Client: A tyrosine on one of the target's helices meets the third helix of my 90-residue minibinder. The target is a DUF3305 domain-containing protein from Pseudomonadota.

Target sequence: MREFPIAVVMERRRLDNLWVDEAWEAVGVVPAFAEVDPAPRQIVAETGRAQWRVGGFALELFRDEAENYFSNLSAPVPKVFVMWRREGELALPAAVSVSYGEAARWLDAGEQVDGVPMSREVADWVGEFVNAHYRPEPRRKVRRNDPLAEDRVASGGQA

Starting binder: NRIARRLYKALAYLIYEARRGRLSRGEAFRSALRLLKEFREEYDDADPDEYAQGRIFLQSMANSRSNRRFTEDDLRELEALARFIERYLQ

In silico complex, binder last:
Amino acid sequence: MREFPIAVVMERRRLDNLWVDEAWEAVGVVPAFAEVDPAPRQIVAETGRAQWRVGGFALELFRDEAENYFSNLSAPVPKVFVMWRREGELALPAAVSVSYGEAARWLDAGEQVDGVPMSREVADWVGEFVNAHYRPEPRRKVRRNDPLAEDRVASGGQA
Amino acid sequence: NRIARRLYKALAYLIYEARRGRLSRGEAFRSALRLLKEFREEYDDADPDEYAQGRIFLQSMANSRSNRRFTEDDLRELEALARFIERYLQ
């Protein structure tokens, strides 16, 4: 199974700023294997802070993204990335991923992206996939137009 | 190169303040975020994963309230971003 069903927790916080009175952030990711109703549901209502749980998402893993998942797991704090947009009064998730490459593409496209620290459960699941499918390049920092690096690896007589 | 140097100085200052327990408010992180976006425009072939890592981290810090605790994980993220930028100080 290459899917991990999740719900996202979106948080609105009141800002102490005369020009911008609130900020939104994805702050949580929880398993949602038995999700029946994905509609946004307010789960915290406090002065200056409110949270909504939003279901209907799944983390998906693709073999051609395995390097991007490896990059994520190798970072100081591995993350689940949540791309979100304002939808009327709420900020709602639009896409989720564990690929830094995908997160980078979203950011370059001008989207709002937050990173939620991975739970151990998610990190283990991603790690198993990476271990099965990621084949790192020899001398990863060597570019293909570097003749010296290519020669050093090619003791096997390549063209 | 000037943008990489400005950004690195901003990150070094934040690291220095964080280690002293005197980390400044969101304004310093907003400034660093602006510099990182400018860095990305000039160094569009820099590693997109490391850019995304730093961009997501700085945005979170810039959005945080002044009383947010700065953790050891936050320091590791900040230091990783500084090391990334340091590679462009030539």
């Amino acid at each position: 199974m290459r899917e991990f069903p999740i719900a996202v927790v979106m948080e609105r916080r009141r800002l102490d700023n005369l020009w911008v009175d609130e900020a939104w952030e994805a702050v949580g990711v929880v398993p949602a294997f038995a999700e029946v109703d994905p509609a946004p549901r307010q789960i915290v209502a406090e002065t200056g802070r409110a949270q909504w749980r939003v279901g209907g998402f799944a983390l998906e893993l693709f073999r051609d993204e395995a390097e991007n998942y490896f990059s994520n797991l190798s970072a100081p704090v591995p993350k689940v990335f949540v791309m979100w947009r304002r939808e009327g009064e709420l900020a709602l998730p639009a896409a989720v991923s564990v690929s830094y490459g995908e997160a980078a593409r979203w950011l370059d496209a001008g989207e709002q992206v937050d990173g939620v620290p991975m739970s151990r459960e998610v990190a283990d699941w991603v790690g198993e996939f990476v271990n099965a499918h990621y084949r790192p390049e020899p001398r990863r920092k060597v570019r293909r137009n570097d003749p010296l690096a290519e020669d050093r690896v090619a003791s096997g007589g390549q063209a | 190169n000037r943008i990489a140097r400005r950004l690195y100085k901003a990150l070094a200052y934040l690291i220095y303040e964080a280690r002293r327990g005197r980390l400044s408010r969101g304004e310093a992180f907003r400034s660093a975020l602006r510099l990182l976006k400018e860095f990305r425009e000039e160094y569009d072939d820099a590693d997109p994963d490391e850019y995304a890592q730093g961009r997501i981290f700085l945005q979170s810090m810039a959005n945080s309230r002044s009383n947010r605790r700065f953790t050891e994980d936050d320091l590791r993220e900040l230091e990783a971003l500084a090391r990334f930028i340091e590679r462009y100080l030539q």

Consultant: That is target Tyr100, contacted by binder Asp49, Ala52 and Gln53. Nearby, binder Ile56 lies against target Phe81, Leu107 and Val113. Salt bridges join binder Arg40 to target Asp108 and binder Glu77 to target Lys79. All structures and binding changes here are computed predictions, not measurements.

Client: Which direction does affinity move with Ile56 to Met and Arg65 to Lys?

Consultant: Downward, by prediction, so the starting design remains the parent, the best so far on which each variant builds. Met56 keeps target Phe81 and Leu107 but trades Val113 for Tyr100 and Ala103. Binder Lys65, in a loop, still holds a positive charge beside target Arg13. Flexible methionine may fit less snugly than branched isoleucine, though neither replacement is isolated.

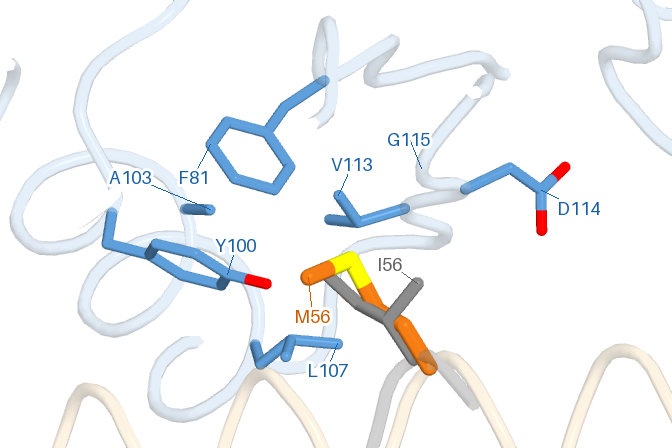
Binder Ile56 to Met near target Phe81, Tyr100 and Leu107, with the old side chain gray, the new orange and target residues blue. The close-ups each come from a single predicted structure, whose polar contacts are dashed; the text follows the consensus of the predictions, so the two can differ.

Client: Hypothetically, would Ser60 to Ala and Arg76 to Tyr make binding worse or better?

Consultant: Worse, in the model. Binder position 60 only grazes target Glu25 either way. On helix 4, Arg76 rests against target Pro76, which the tyrosine hardly reaches, and that lost packing may contribute.

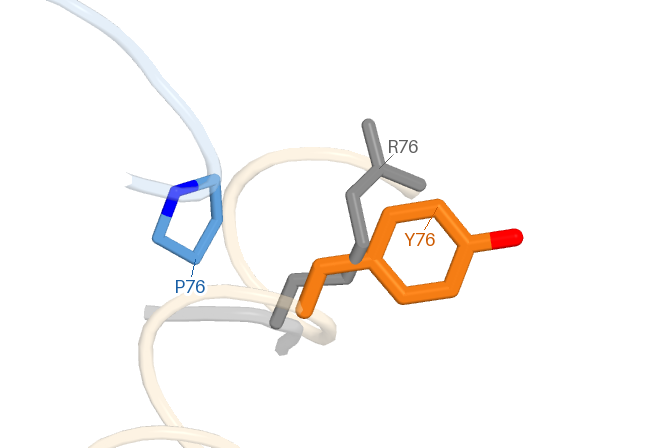
Binder Arg76 to Tyr beside target Pro76.

Client: Before I order Gln53 to Met, Ser60 to Tyr and Arg65 to Ser, do they hurt binding?

Consultant: Yes, predicted binding suffers badly. In the parent, Gln53 meets target Tyr100 and Arg65 meets target Arg13. The variant has no reliable placement, so its contacts cannot explain the drop.

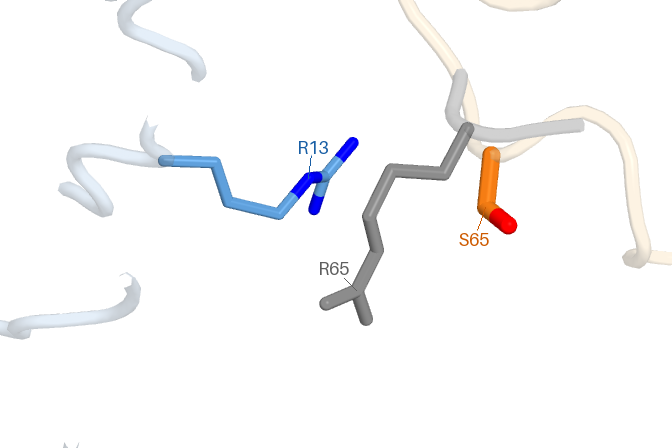
Binder Arg65 to Ser near target Arg13, overlaid on the parent's pose.

Client: Where does affinity go with Tyr51 to Leu and Glu77 to Arg?

Consultant: Steeply downward in the prediction, with no dependable pose. Binder Tyr51 only brushes target Asp108, whereas Glu77, on helix 4, lies against target Val77 and pairs with Lys79. Reversing its charge could turn attraction into repulsion.

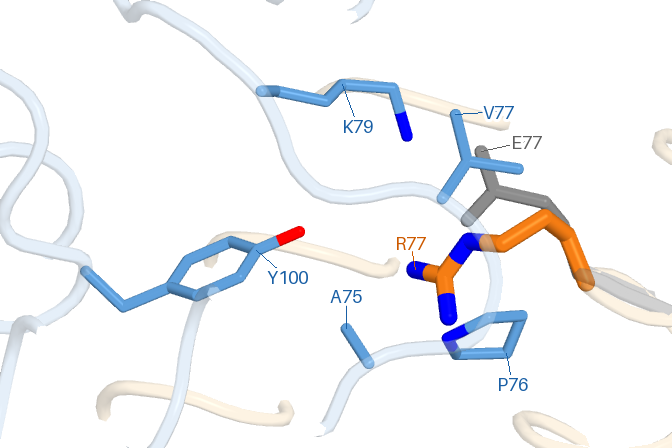
Binder Glu77 to Arg near target Val77 and Lys79, overlaid on the parent's pose.

Client: Would Pro48 to Leu and Ala52 to Tyr make a worse binder or a better one?

Consultant: Neither, as modelled, so the parent stays. Leu48 loses a faint touch on target Ala104. Tyr52 keeps target Ala104, leaves Tyr100 and hydrogen-bonds to Asp108. The binder shifts, bringing its Gln53 to target Ala75 and its Arg65 away from target Arg13. Gains and losses may cancel.

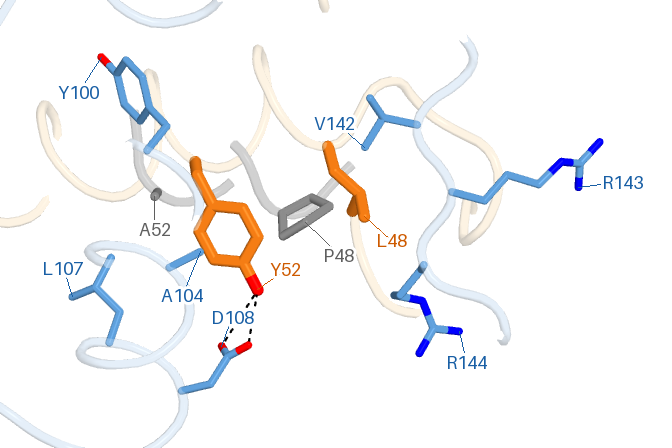
Binder Ala52 to Tyr and Pro48 to Leu near target Tyr100, Ala104 and Asp108.

Client: Before Ala52 to Phe, Ser60 to Val and Asp73 to Glu go on the order sheet, do they hurt?

Consultant: Yes, computed binding falls sharply, and the pose is uncertain. Binder Ala52 fits against target Tyr100 and Ala104, and binder Asp73 against target Val77. Phenylalanine might crowd position 52 without tyrosine's compensating hydrogen bond, but the other replacements could be responsible.

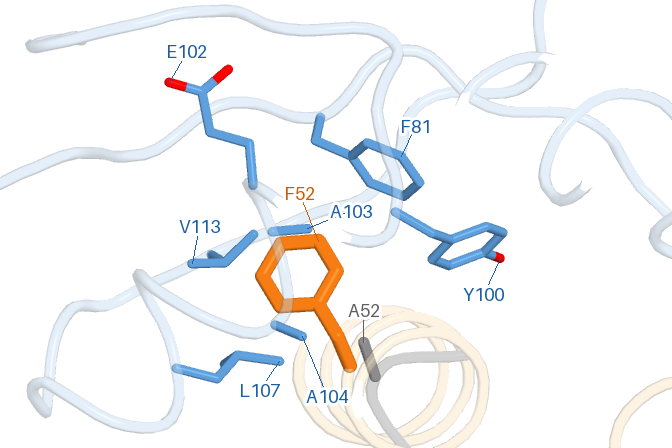
Binder Ala52 to Phe near target Tyr100 and Ala104, overlaid on the parent's pose.

Client: Which way does affinity move with Gln53 to Phe, Ser60 to Asn and Asp73 to Tyr?

Consultant: Far downward, by prediction. Large rings replace the polar side chains lying against target Tyr100 and Val77. They may not fit, though without a trustworthy pose that is conjecture.

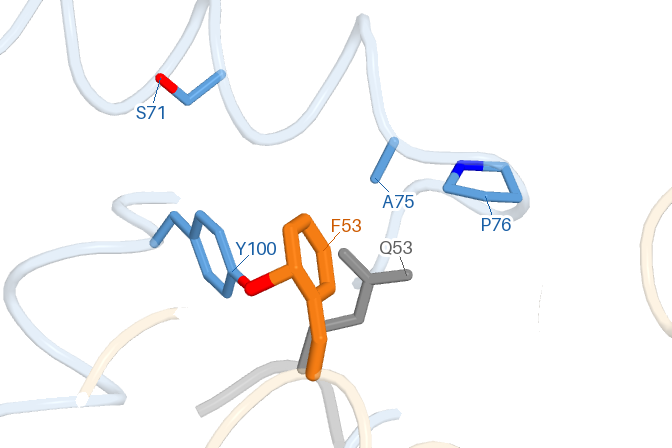
Binder Gln53 to Phe near target Ser71, Ala75, Pro76 and Tyr100.

Client: Suppose I take Arg65 to Asp and Arg76 to Ala. Worse or better?

Consultant: Better, in the model, and this variant becomes the parent. Binder Asp65 forms a salt bridge with target Arg13, where two positive charges previously met. Ala76 keeps only a light touch on target Pro76. Turning repulsion into attraction is the likelier explanation, although the replacements come together.

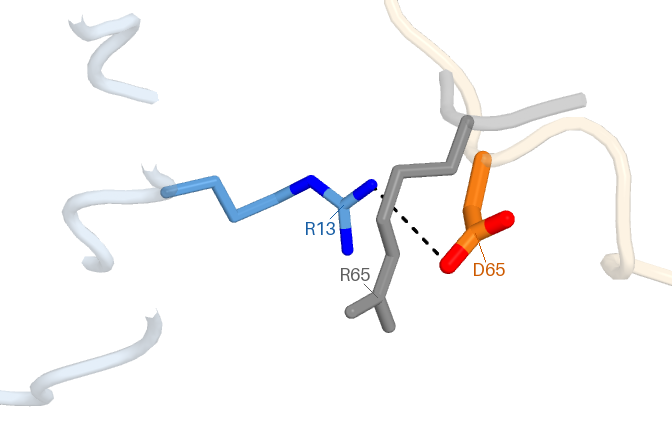
Binder Arg65 to Asp beside target Arg13.

Client: Before I order Arg40 to Leu and Arg55 to Lys, is there a cost to binding?

Consultant: Yes, a large predicted one, with no convincing placement. Leucine on helix 2 cannot reproduce Arg40's salt bridge to target Asp108. Lysine keeps Arg55's charge but may not match its packing against target Leu107.

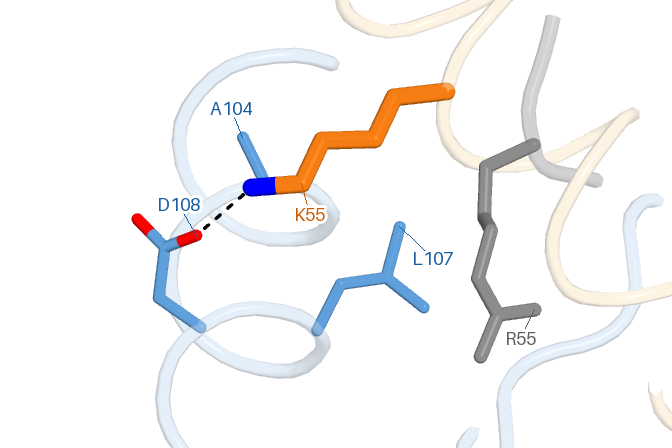
Binder Arg55 to Lys near target Ala104, Leu107 and Asp108.

Client: Where do Leu33 to Arg, Phe57 to Gln and Glu77 to Asp send affinity?

Consultant: Sharply downward, as computed, leaving the pose unresolved. Shorter aspartate may struggle to reach target Lys79. Binder Leu33 has no stable target contact and Phe57 only skims that lysine, so making them polar might instead disturb the binder's own fold.

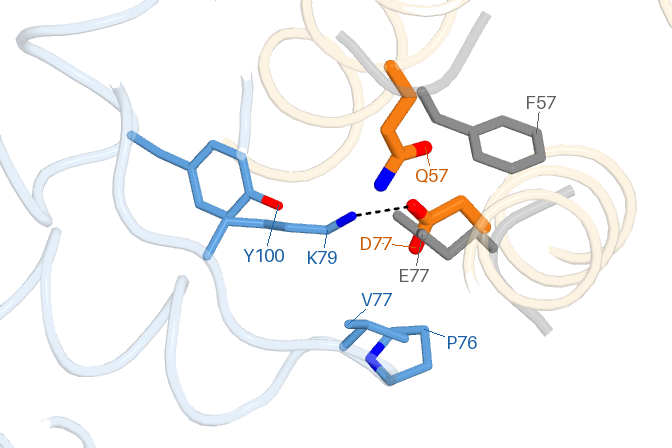
Binder Glu77 to Asp and Phe57 to Gln near target Val77, Lys79 and Tyr100.

Client: Hypothetically, is binding worse or better with Asp65 to Leu and Glu77 to Leu?

Consultant: Much worse, by prediction, and no clear pose emerges. The parent's acids pair with target Arg13 and Lys79. Leucine can form neither salt bridge, which plausibly explains the loss.

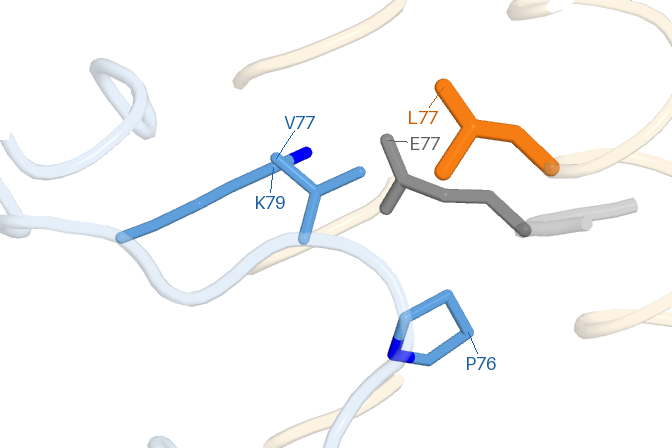
Binder Glu77 to Leu near target Pro76, Val77 and Lys79, overlaid on the parent's pose.

Client: Before I order Asn1 to Met, Asp49 to Val and Arg83 to Glu, do they hurt binding?

Consultant: No, they are predicted to help, and all carry forward into the new parent. Val49 gives up aspartate's hydrogen bonds to target Ser71 and the Gly101 backbone but stays against Tyr100. Target Pro76 gains contact with binder Glu77 and loses binder Ala80. Binder positions 1 and 83 make no lasting target contact before or after. Valine may be easier to bury beside a ring than a charged group, but its contribution is not isolated.

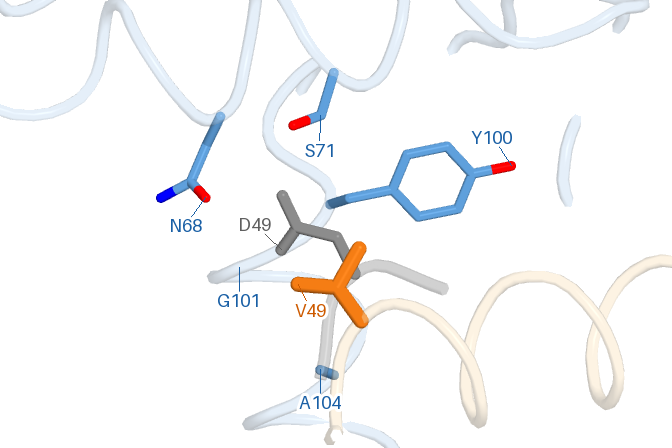
Binder Asp49 to Val near target Ser71, Tyr100 and Gly101.

Client: Which direction does affinity take with Glu77 to Asp and Phe84 to Tyr?

Consultant: Far downward, in the model. Asp77 loses glutamate's contacts with target Pro76, Val77 and Lys79, while binder position 84 stays off the interface. The pose shifts, and binder Asp73 and Ala76 lose their packing too. This suggests that reach matters as well as charge.

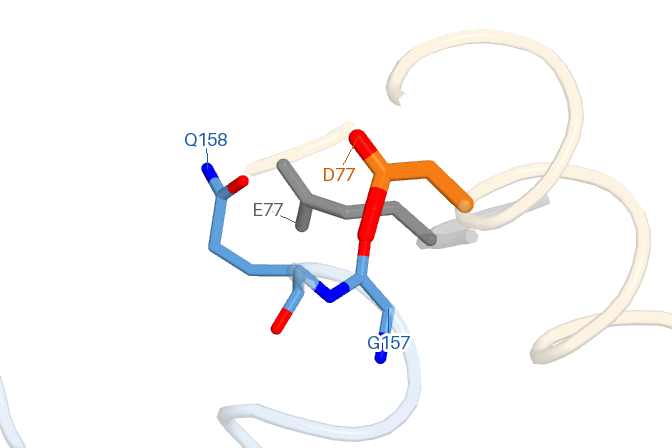
Binder Glu77 to Asp with target Gly157 and Gln158, the parent overlaid on the new pose.

Client: Would Asp73 to Leu, Ala76 to Arg and Glu77 to Phe leave binding worse or better?

Consultant: Much worse, as predicted. Leu73 and Arg76 lose hold of target Val77 and Pro76 respectively. Phe77 retains only target Pro76, with no salt bridge. A new hydrogen bond from binder Gln59 to the target's Val113 backbone apparently cannot compensate.

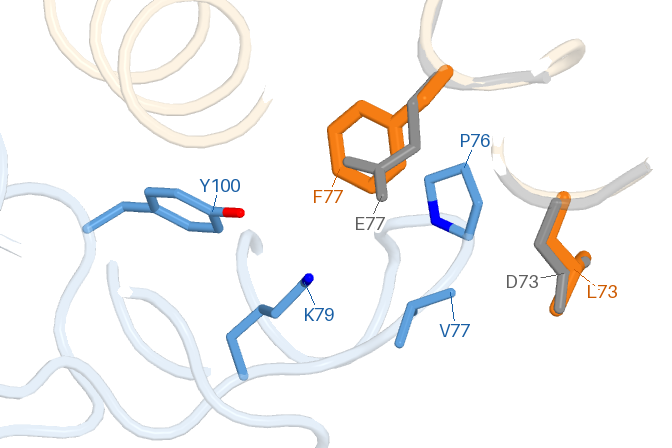
Binder Glu77 to Phe and Asp73 to Leu near target Pro76, Val77 and Lys79, the parent overlaid on the new pose.

Client: Before I add Ile56 to Val, Phe57 to Gln and Glu77 to Asp to the order, do they hurt?

Consultant: Yes, expected binding suffers greatly, and the binder cannot be placed reliably. Ile56 reaches target Phe81 and Leu107, and Glu77 reaches target Lys79, so shortening both may loosen those contacts. Losing binder Phe57, which has no steady target partner, might affect the fold.

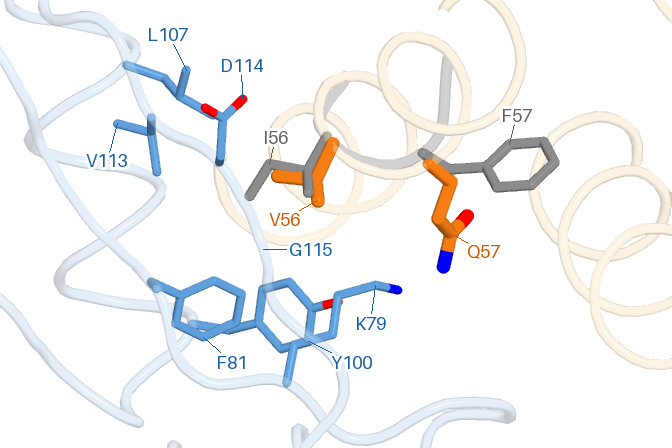
Binder Ile56 to Val and Phe57 to Gln near target Lys79, Phe81 and Leu107, overlaid on the parent's pose.

Client: How does affinity move with Val49 to Ala, Ala52 to Tyr and Glu77 to Asn?

Consultant: Steeply downward, by prediction. Ala49 and Tyr52 both leave target Tyr100, the former grazing Ser71 and the latter keeping Ala104. Neutral Asn77 only brushes glutamate's partners. In the shifted pose, binder Ala76 leaves target Pro76, binder Ile56 meets target Tyr100, and binder Arg55 and Arg68 pair with target Asp108 and Glu25. The new contacts seem a poor exchange for the old.

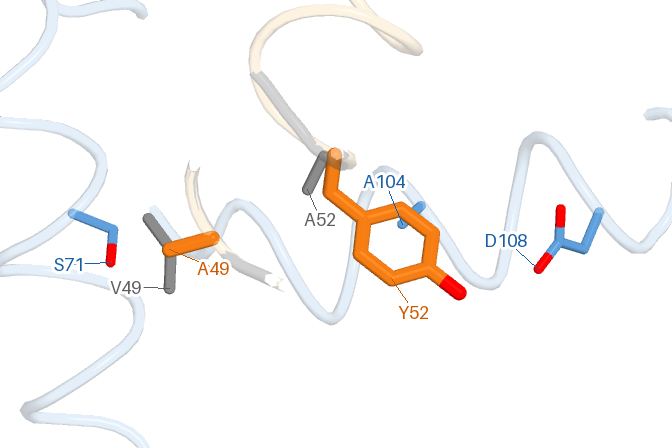
Binder Ala52 to Tyr and Val49 to Ala near target Ser71, Ala104 and Asp108, the parent overlaid on the new pose.

Client: Which design comes out best?

Consultant: The one carrying Asn1 to Met, Asp49 to Val, Arg65 to Asp, Arg76 to Ala and Arg83 to Glu. Its predicted binding is far better than the start's, with a confidently modelled interface.

Final binder: MRIARRLYKALAYLIYEARRGRLSRGEAFRSALRLLKEFREEYDDADPVEYAQGRIFLQSMANSDSNRRFTEDDLAELEALAEFIERYLQ

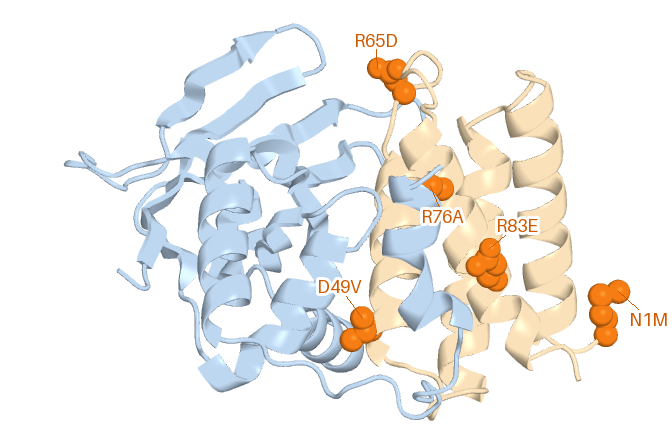
The final complex, with the target pale blue, the binder pale orange and side chains that differ from the start as orange spheres.

Client: What does this target want from a binder?

Consultant: On binder helix 3, the predictions favor compact, nonpolar Val49 and Ala52 alongside Gln53 around target Tyr100, hydrophobic Ile56 against target Phe81 and Leu107, and long Arg55 against that leucine. Binder Arg40 supplies a positive charge for target Asp108, and binder Asn63 rests on target Glu25. On helix 4, they favor Asp73 and small Ala76 against the target's Pro76 and Val77 loop, with Glu77 providing the charge and length for target Lys79. They also lean toward an acid at binder position 65, although its bridge to target Arg13 is not among the final design's main contacts.

They disfavor replacing binder Glu77, even with aspartate: every such variant fares far worse, though always with other replacements present. With the same caveat, they discourage changing binder Arg40, Gln53, Ile56, Ser60 or Asp73, and show no gain from a ring at position 52.